A tryptophan in a loop marks this site on a nuclear transport factor 2 family protein from Curtobacterium. Around it lie other aromatic rings, aliphatic side chains and several acidic residues.

The target sequence is: MTDAAVTRSTLPWAVDWSLNRTNAGDVQSVLETFAPGATVTHDGVELRNEIIGEFVQSPWFIAGYIHVPIRHWLRENDRWQVIVDMSGRHEDLRAEAGPFLFDFRLGPSGRITDLIITARSDSAAQTT

The starting minibinder, of 63 residues, is: RRRRRIKLSRRQRRAIERSLRRNYGVIARGDRFFDEDGRELTLSDLPPSASALAYILARAEEA

Predicted structure:
């Protein structure tokens, strides 16, 4: 009996899988959702190549926090914005106070070409 | 236990340092961090989201 993931997210595979595998602690699967040459931008700093692997393994990411997607939008074509709450994995880690915006851009293969993560302290750019 | 070291270009290091100061008021000096009053901060003292870039700096100390 082969029953694929029963509940299909409205998120594209690469977006959903990267978050799911982050929470499972599966670094290799997370990195596989990225296209060759992809970038991750956190707080305005562009990370690429092996630095992305270190970022994903950091205490704020896989090692310390559960990433809970709470809301998402398809912006235009290949661009998905996800509001993500962070919850500490261990009792001595603080719960993250506010949500973060994970802004995913997908390439033709359906893999992530750009991920931009913005902390809640950025309130000036939001309108509508 | 992790024993990974990454090589961080001067340009990337400066970008991370600027971002920590701009977004969190965190001043990096090598692998040590300070607030704007000069008080030293450990990684666990930082806002959680700030710890990601601070971690990269701390792991990439001149190897």
């Amino acid at each position: 009996m082969t029953d694929a993931a029963v509940t299909r997210s409205t998120l594209p595979w690469a977006v959903d899988w990267s978050l799911n595998r982050t929470n499972a602690g599966d670094v290799q699967s997370v990195l596989e959702t990225f296209a060759p040459g992809a970038t991750v931008t956190h707080d305005g700093v562009e990370l690429r190549n092996e630095i992305i692997g270190e970022f994903v393994q950091s205490p704020w990411f896989i090692a310390g926090y559960i990433h809970v997607p709470i809301r998402h939008w398809l912006r235009e074509n290949d661009r998905w914005q996800v509001i993500v709450d962070m919850s500490g994995r261990h009792e001595d880690l603080r719960a993250e106070a506010g949500p973060f915006l994970f802004d995913f851009r997908l390439g033709p293969s359906g893999r992530i070409t750009d991920l931009i993560i913005t902390a809640r302290s950025d309130s000036a750019a939001q309108t509508t | 236990r992790r024993r990974r070291r990454i090589k961080l270009s001067r340009r990337q290091r400066r970008a991370i340092e600027r971002s920590l100061r701009r977004n969190y008021g965190v001043i990096a000096r090598g692998d040590r961090f300070f607030d704007e009053d000069g008080r030293e901060l450990t990684l666990s003292d930082l806002p959680p989201s700030a710890s990601a870039l601070a971690y990269i700096l701390a792991r990439a100390e001149e190897a």

The binder's second helix lies against target residues including L47, I51, F55 and that tryptophan, W60, while its first helix meets target D43 and V45. All structures and binding effects here are computed, not measured. Each trial alters the parent, meaning the best design so far.

Binder S49, in the second helix, touches target W60 and F100 and hydrogen-bonds through its backbone to H42, while binder S51 grazes W60. Does S49D with S51A send predicted binding up, down or nowhere? Down. A51 rests on target W60, but D49 leaves that ring and sits near target D43. Repulsion at this aspartate's particular reach may contribute, though neither substitution is tested alone.

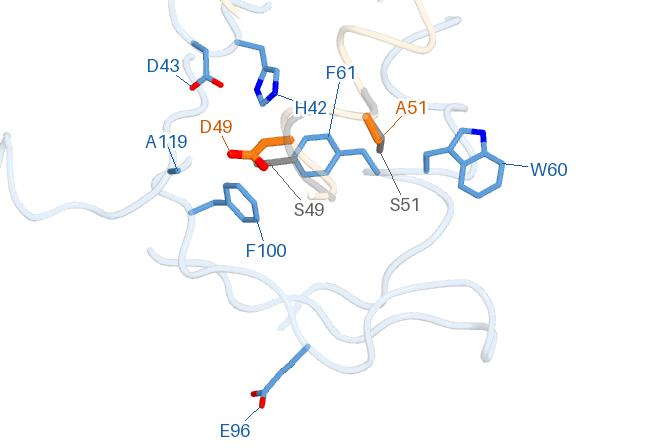
S49D and S51A, with old side chains gray, new ones orange, and target residues including H42, D43 and W60 blue. The close-ups each come from a single predicted structure, whose polar contacts are dashed; the text goes by what most predictions agree on, which may be fewer bonds.

Binder Y55, farther along that helix, lies against target S58 and P59. Does Y55K, with S49E beside target W60 and F100, tend to improve or spoil predicted binding? It spoils it badly. The variant cannot be placed reliably, so its contacts are unknown; losing the ring against the target's proline is one plausible cause.

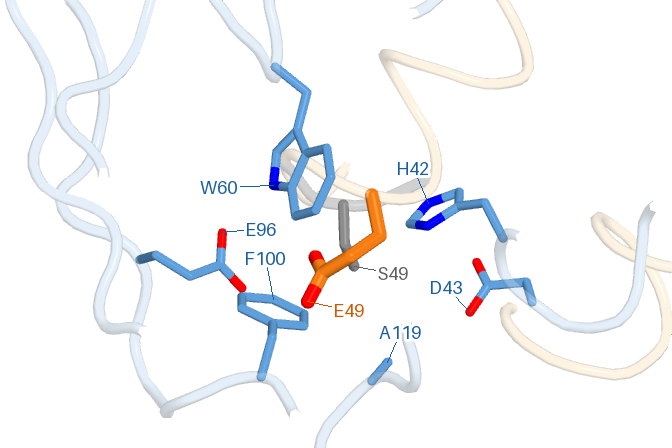
S49E, overlaid on the parent's pose, near target H42, W60 and F100.

Binder I56 nestles among target L47, I51 and F55. Would I56L, with Y55Q next door, be expected to bind better or worse than the parent? Worse. Q55 keeps target S58 but loses P59, and L56 trades target F55 for E54. Both give up nonpolar contact, so either could be responsible.

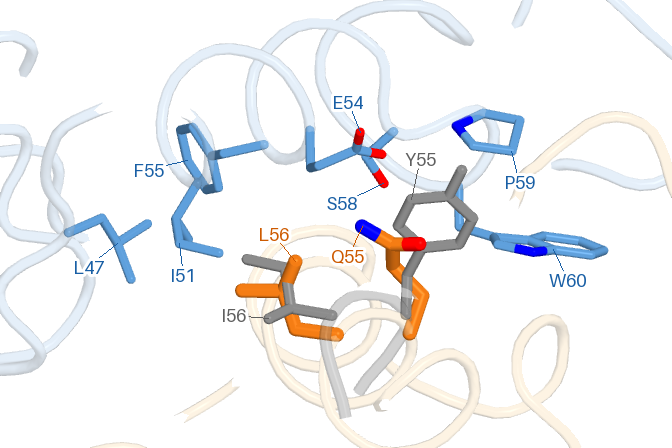
I56L and Y55Q with target L47, I51, E54, F55, S58 and P59.

Binder A15, in the first helix, only brushes target V45. Does A15T, with Y55T at target S58 and P59, favor or disfavor modelled binding? It strongly disfavors it. No dependable arrangement emerges. Threonine may be too short to replace the tyrosine ring, although A15T could share the blame.

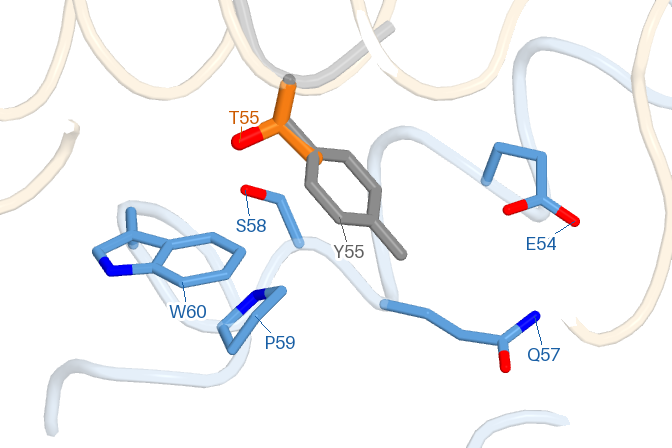
Y55T near target Q57, S58 and P59.

S51I enlarges a binder residue at the edge of target W60, and I56N alters the one against target L47, I51 and F55. Is predicted binding up, down or flat? Far down. The binder's placement becomes uncertain. A polar amide would probably suit that hydrophobic patch poorly, but the added bulk at 51 may also matter.

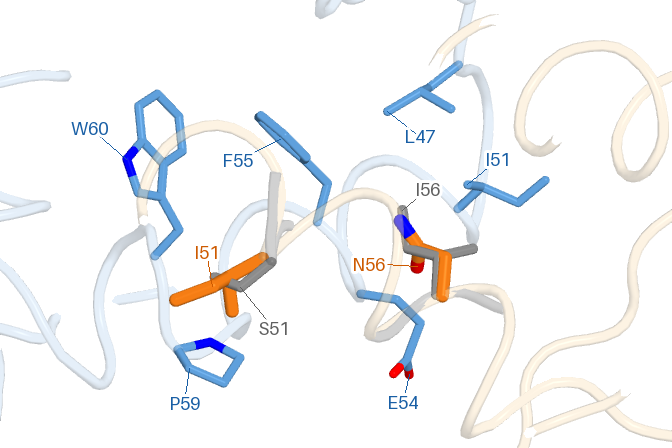
I56N and S51I, overlaid on the parent's pose, with target L47, I51, F55 and W60.

Binder P48 begins the second helix against target Y65 and E96. Is P48Q, with neighboring S49T, likely to improve or spoil binding? It is predicted to spoil it. Q48 keeps only target Y65, and T49 leans on target H42 in place of W60. First-helix contacts with target V45 and D43 also lapse, suggesting that the binder shifts.

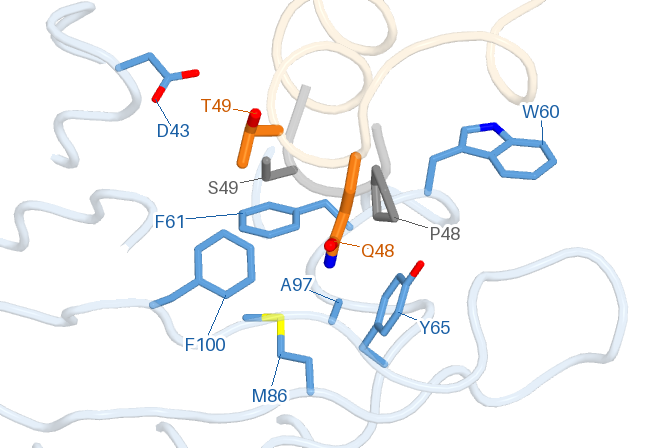
S49T and P48Q among target W60, F61, Y65 and F100.

In the first helix, binder Q12 skims target E46 and I51, while binder Y24 rests on target D43 and hydrogen-bonds to it. Would Q12I with Y24H bind better or worse than the parent? Better, by prediction, and both are carried forward. H24 keeps the hydrogen bond without the packing, and I12 remains peripheral. The contacts do not explain the gain.

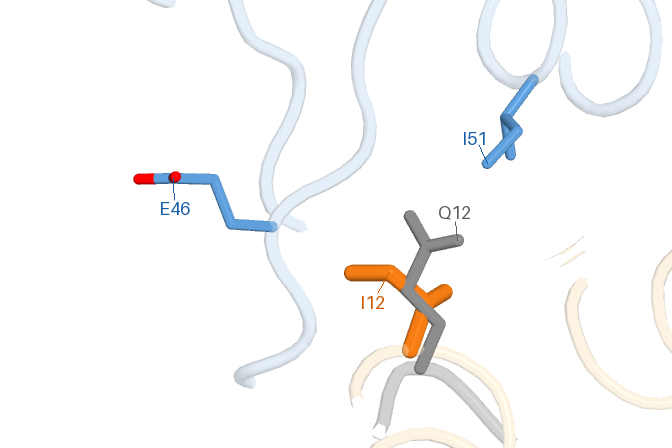
Q12I beside target E46 and I51.

Binder S19 hydrogen-bonds to the backbone of target D43, and binder A52 fits against target F55 and W60. Does S19M with A52P favor or disfavor predicted binding? It disfavors it heavily. M19 touches target D43 and V45 without that bond, and P52 meets target H42, F55 and F61. Proline may strain the second helix, and the lost bond may add to the cost.

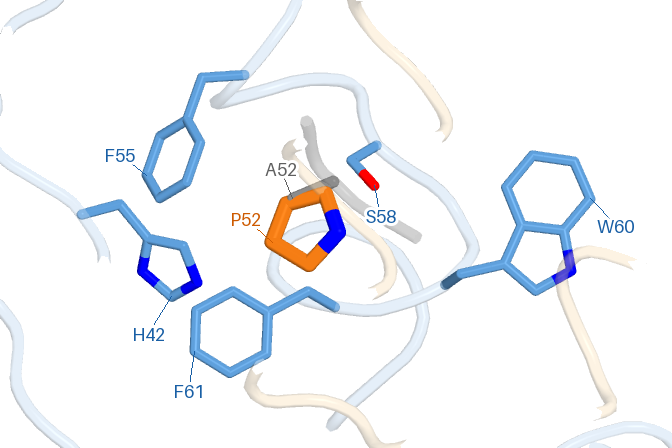
A52P among target H42, F55, W60 and F61.

In this parent, P48 touches target Y65, R94 and E96, and S49 touches target W60 and F100 while its backbone bonds to H42 and E96. Does P48M with S49H move computed binding up, down or neither? Down. M48 reaches target W60, Y65, M86 and F100, and H49 reaches target F100 and A119 but loses the E96 bond. Broader contact perhaps fails to repay the loss of proline's rigidity.

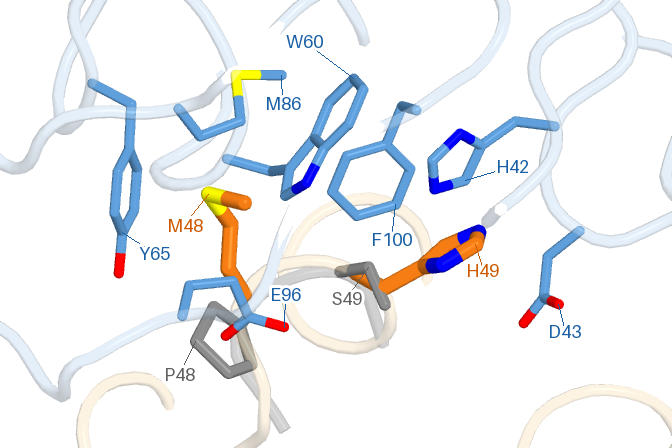
P48M and S49H with target H42, W60, Y65, M86 and F100.

Binder P47, in a loop, grazes target R94, and binder R59, in the second helix, forms a salt bridge with target E54. Does P47T with R59H improve or spoil predicted binding? It spoils it severely. T47 stays marginal, while H59 scarcely reaches target E54. The broken bridge is the likelier cause, though the loop may also loosen.

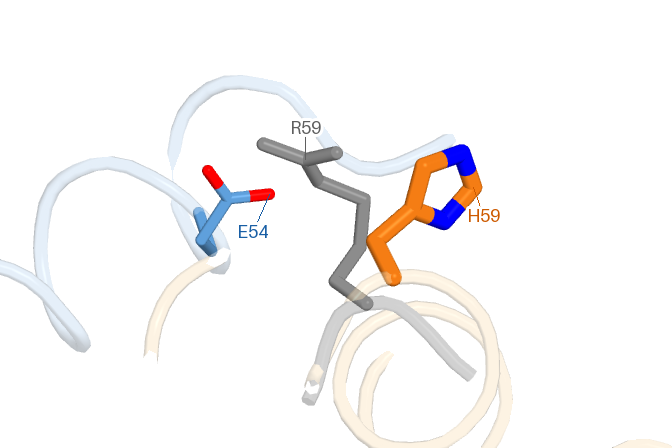
R59H beside target E54.

P48D and S49G replace the binder pair against target Y65, R94, E96, W60 and F100. Should this variant bind better or worse than the parent? Far worse, as modelled. D48 gains a salt bridge with target R94 but leaves Y65, and G49 keeps only the backbone bond to target H42. Losing proline and adding glycine plausibly makes the helix start too flexible.

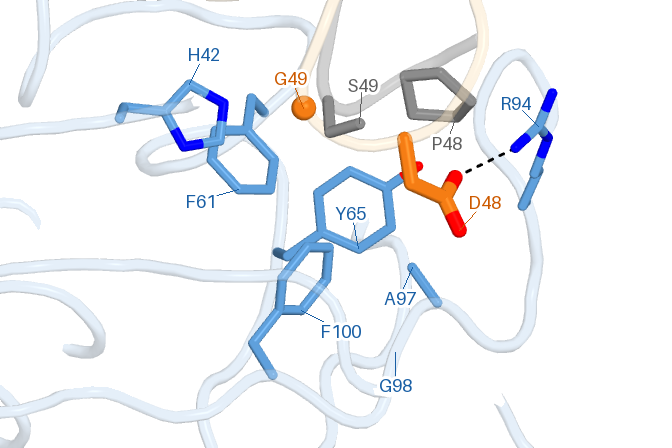
P48D and S49G near target H42, Y65, R94 and F100.

Binder L46, in a loop, bonds through its backbone to target R94, and binder S49 still touches target W60 and F100. Does L46M with S49E favor or disfavor predicted binding? It favors it, and both join the parent. M46 only skims target R94, and E49 retains target H42 and F100. Binder L43 and S44 settle onto target W60, and binder I6 onto target I51. This repacking may help, but similar W60 contacts appear in losing variants. E49 is evidently tolerated here, which casts suspicion on Y55K in the earlier pairing.

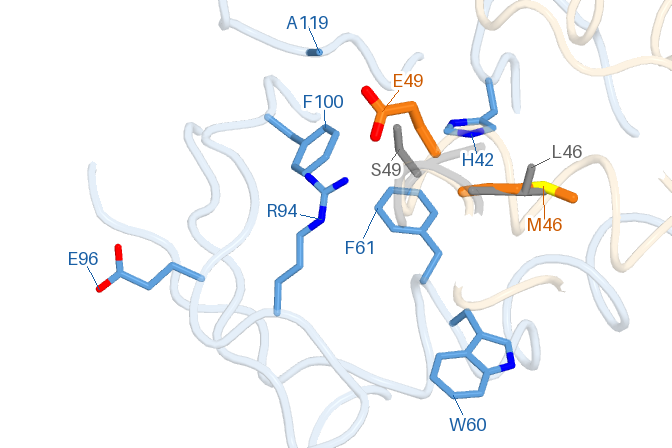
S49E and L46M with target H42, W60, R94 and F100.

Binder K7, in a loop, brushes target E50, while binder R59 lies along target E54 and pairs with its charge. With K7R and R59Q, is predicted binding up, down or flat? Sharply down. R7 stays peripheral, and Q59 touches target E54 without a salt bridge, pointing to the charge as what matters. Binder R3 also loses its hydrogen bond to target Q57.

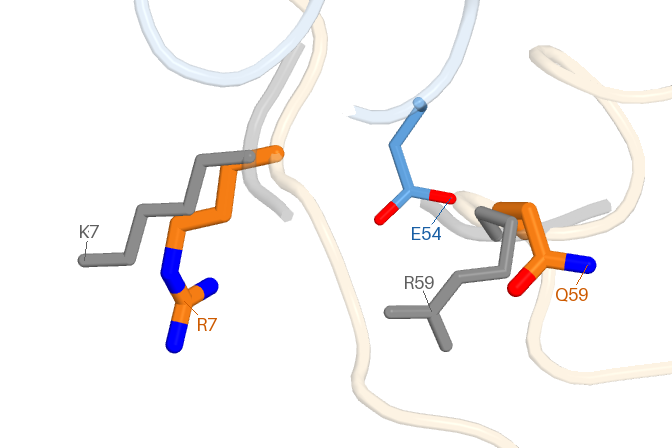
R59Q and K7R, with target E54.

Binder N23 now hardly meets target D43. Does N23R, with R59Y at the bridge to target E54, tend to improve or spoil modelled binding? It spoils it greatly. R23 forms a salt bridge with target D43, but Y59 finds no lasting partner, and binder R3 lets go of target E54 and Q57. A bridge elsewhere apparently cannot replace those at E54.

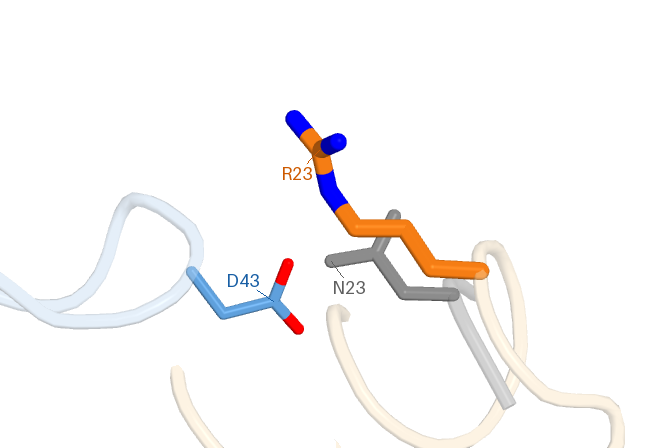
N23R beside target D43.

In the binder's loops, R4 has no consistent target contact and L43 rests on target W60. Would R4M with L43V be predicted to bind better or worse? Worse. M4 grazes target E54, and V43 still meets target W60. Shorter reach or lost positive charge might matter, but the contacts give no clear answer.

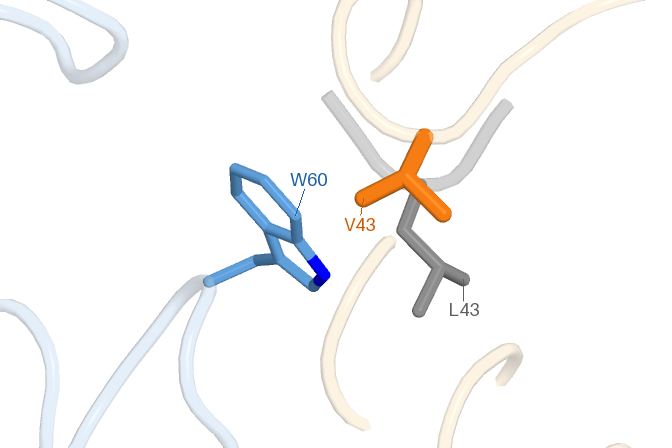
L43V beside target W60.

Does N23R, at the fringe of target D43, favor or disfavor predicted binding when paired with I56L, against target L47, I51 and F55? The pair disfavors it. R23 bridges to target D43, and L56 keeps the patch and adds target E54, yet binder I6 loses target E50 and I51. Leucine's different branching may fit less well, though both substitutions appear only in losing pairs.

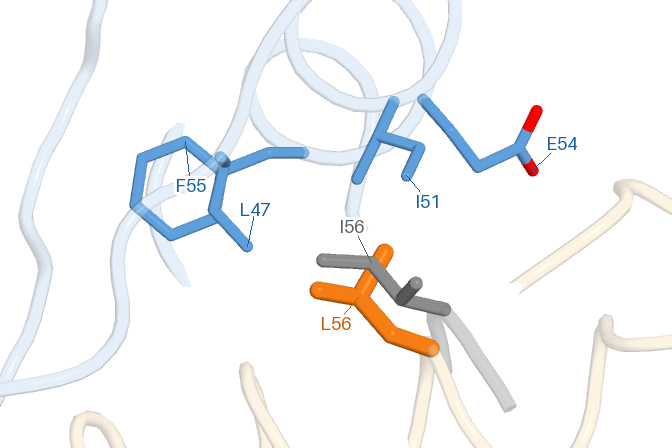
I56L among target L47, I51, E54 and F55.

Binder Y55 covers target S58 and P59, and binder I56 covers target L47, I51 and F55. Does Y55G with I56V leave predicted binding up, down or flat? Far down. No trustworthy complex results. Both substitutions remove nonpolar surface, and glycine may also weaken the helix.

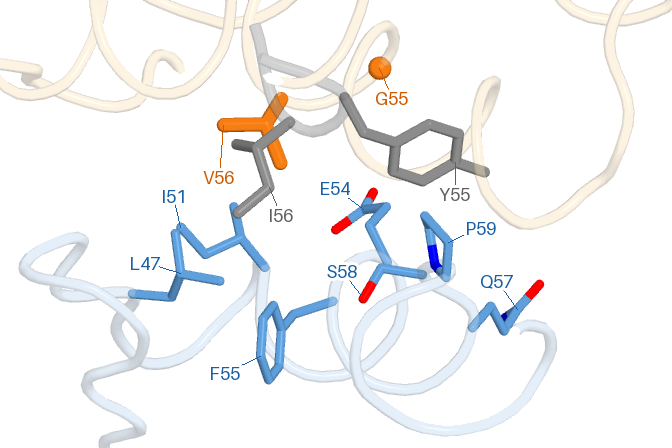
I56V and Y55G with target L47, I51, F55, S58 and P59.

The best design carries Q12I, Y24H, L46M and S49E. It is predicted to bind far better than the start, with a confidently modelled interface.

Its sequence is: RRRRRIKLSRRIRRAIERSLRRNHGVIARGDRFFDEDGRELTLSDMPPEASALAYILARAEEA

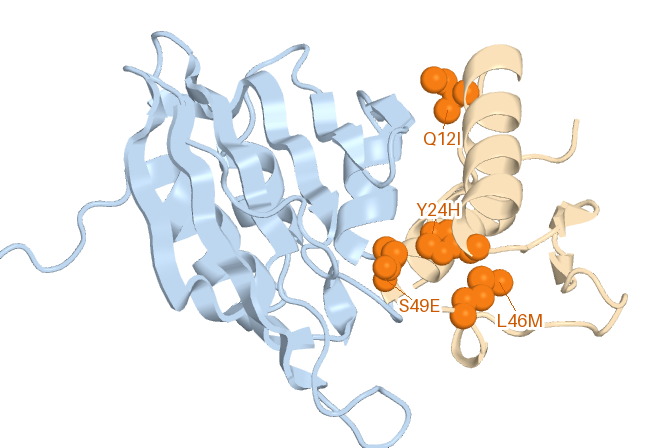
The whole final complex, with the target pale blue, the binder pale orange, and side chains that differ from the start as orange spheres.

Against this target, the predictions favor a binder helix presenting tyrosine at 55 to target S58 and P59, isoleucine at 56 to target L47, I51 and F55, and arginine at 59 to target E54. They also favor proline at 48 beside target Y65 and a small alanine at 52 against target F55 and F61. Binder position 49 bonds through its backbone to target H42 and accepts glutamate, at least alongside M46. Around this core, binder L53 covers target H42 and V45, binder L43 and S44 meet target W60, and binder S19 and H24 offer hydrogen bonds to target D43.

The predictions discourage removing the ring at 55, reshaping 56 or making it polar, dropping the positive charge at 59, replacing the proline at 48 and introducing one at 52. Extra contacts or salt bridges elsewhere do not appear to repay such changes. Because every trial pairs two substitutions, these preferences for single positions remain inferences.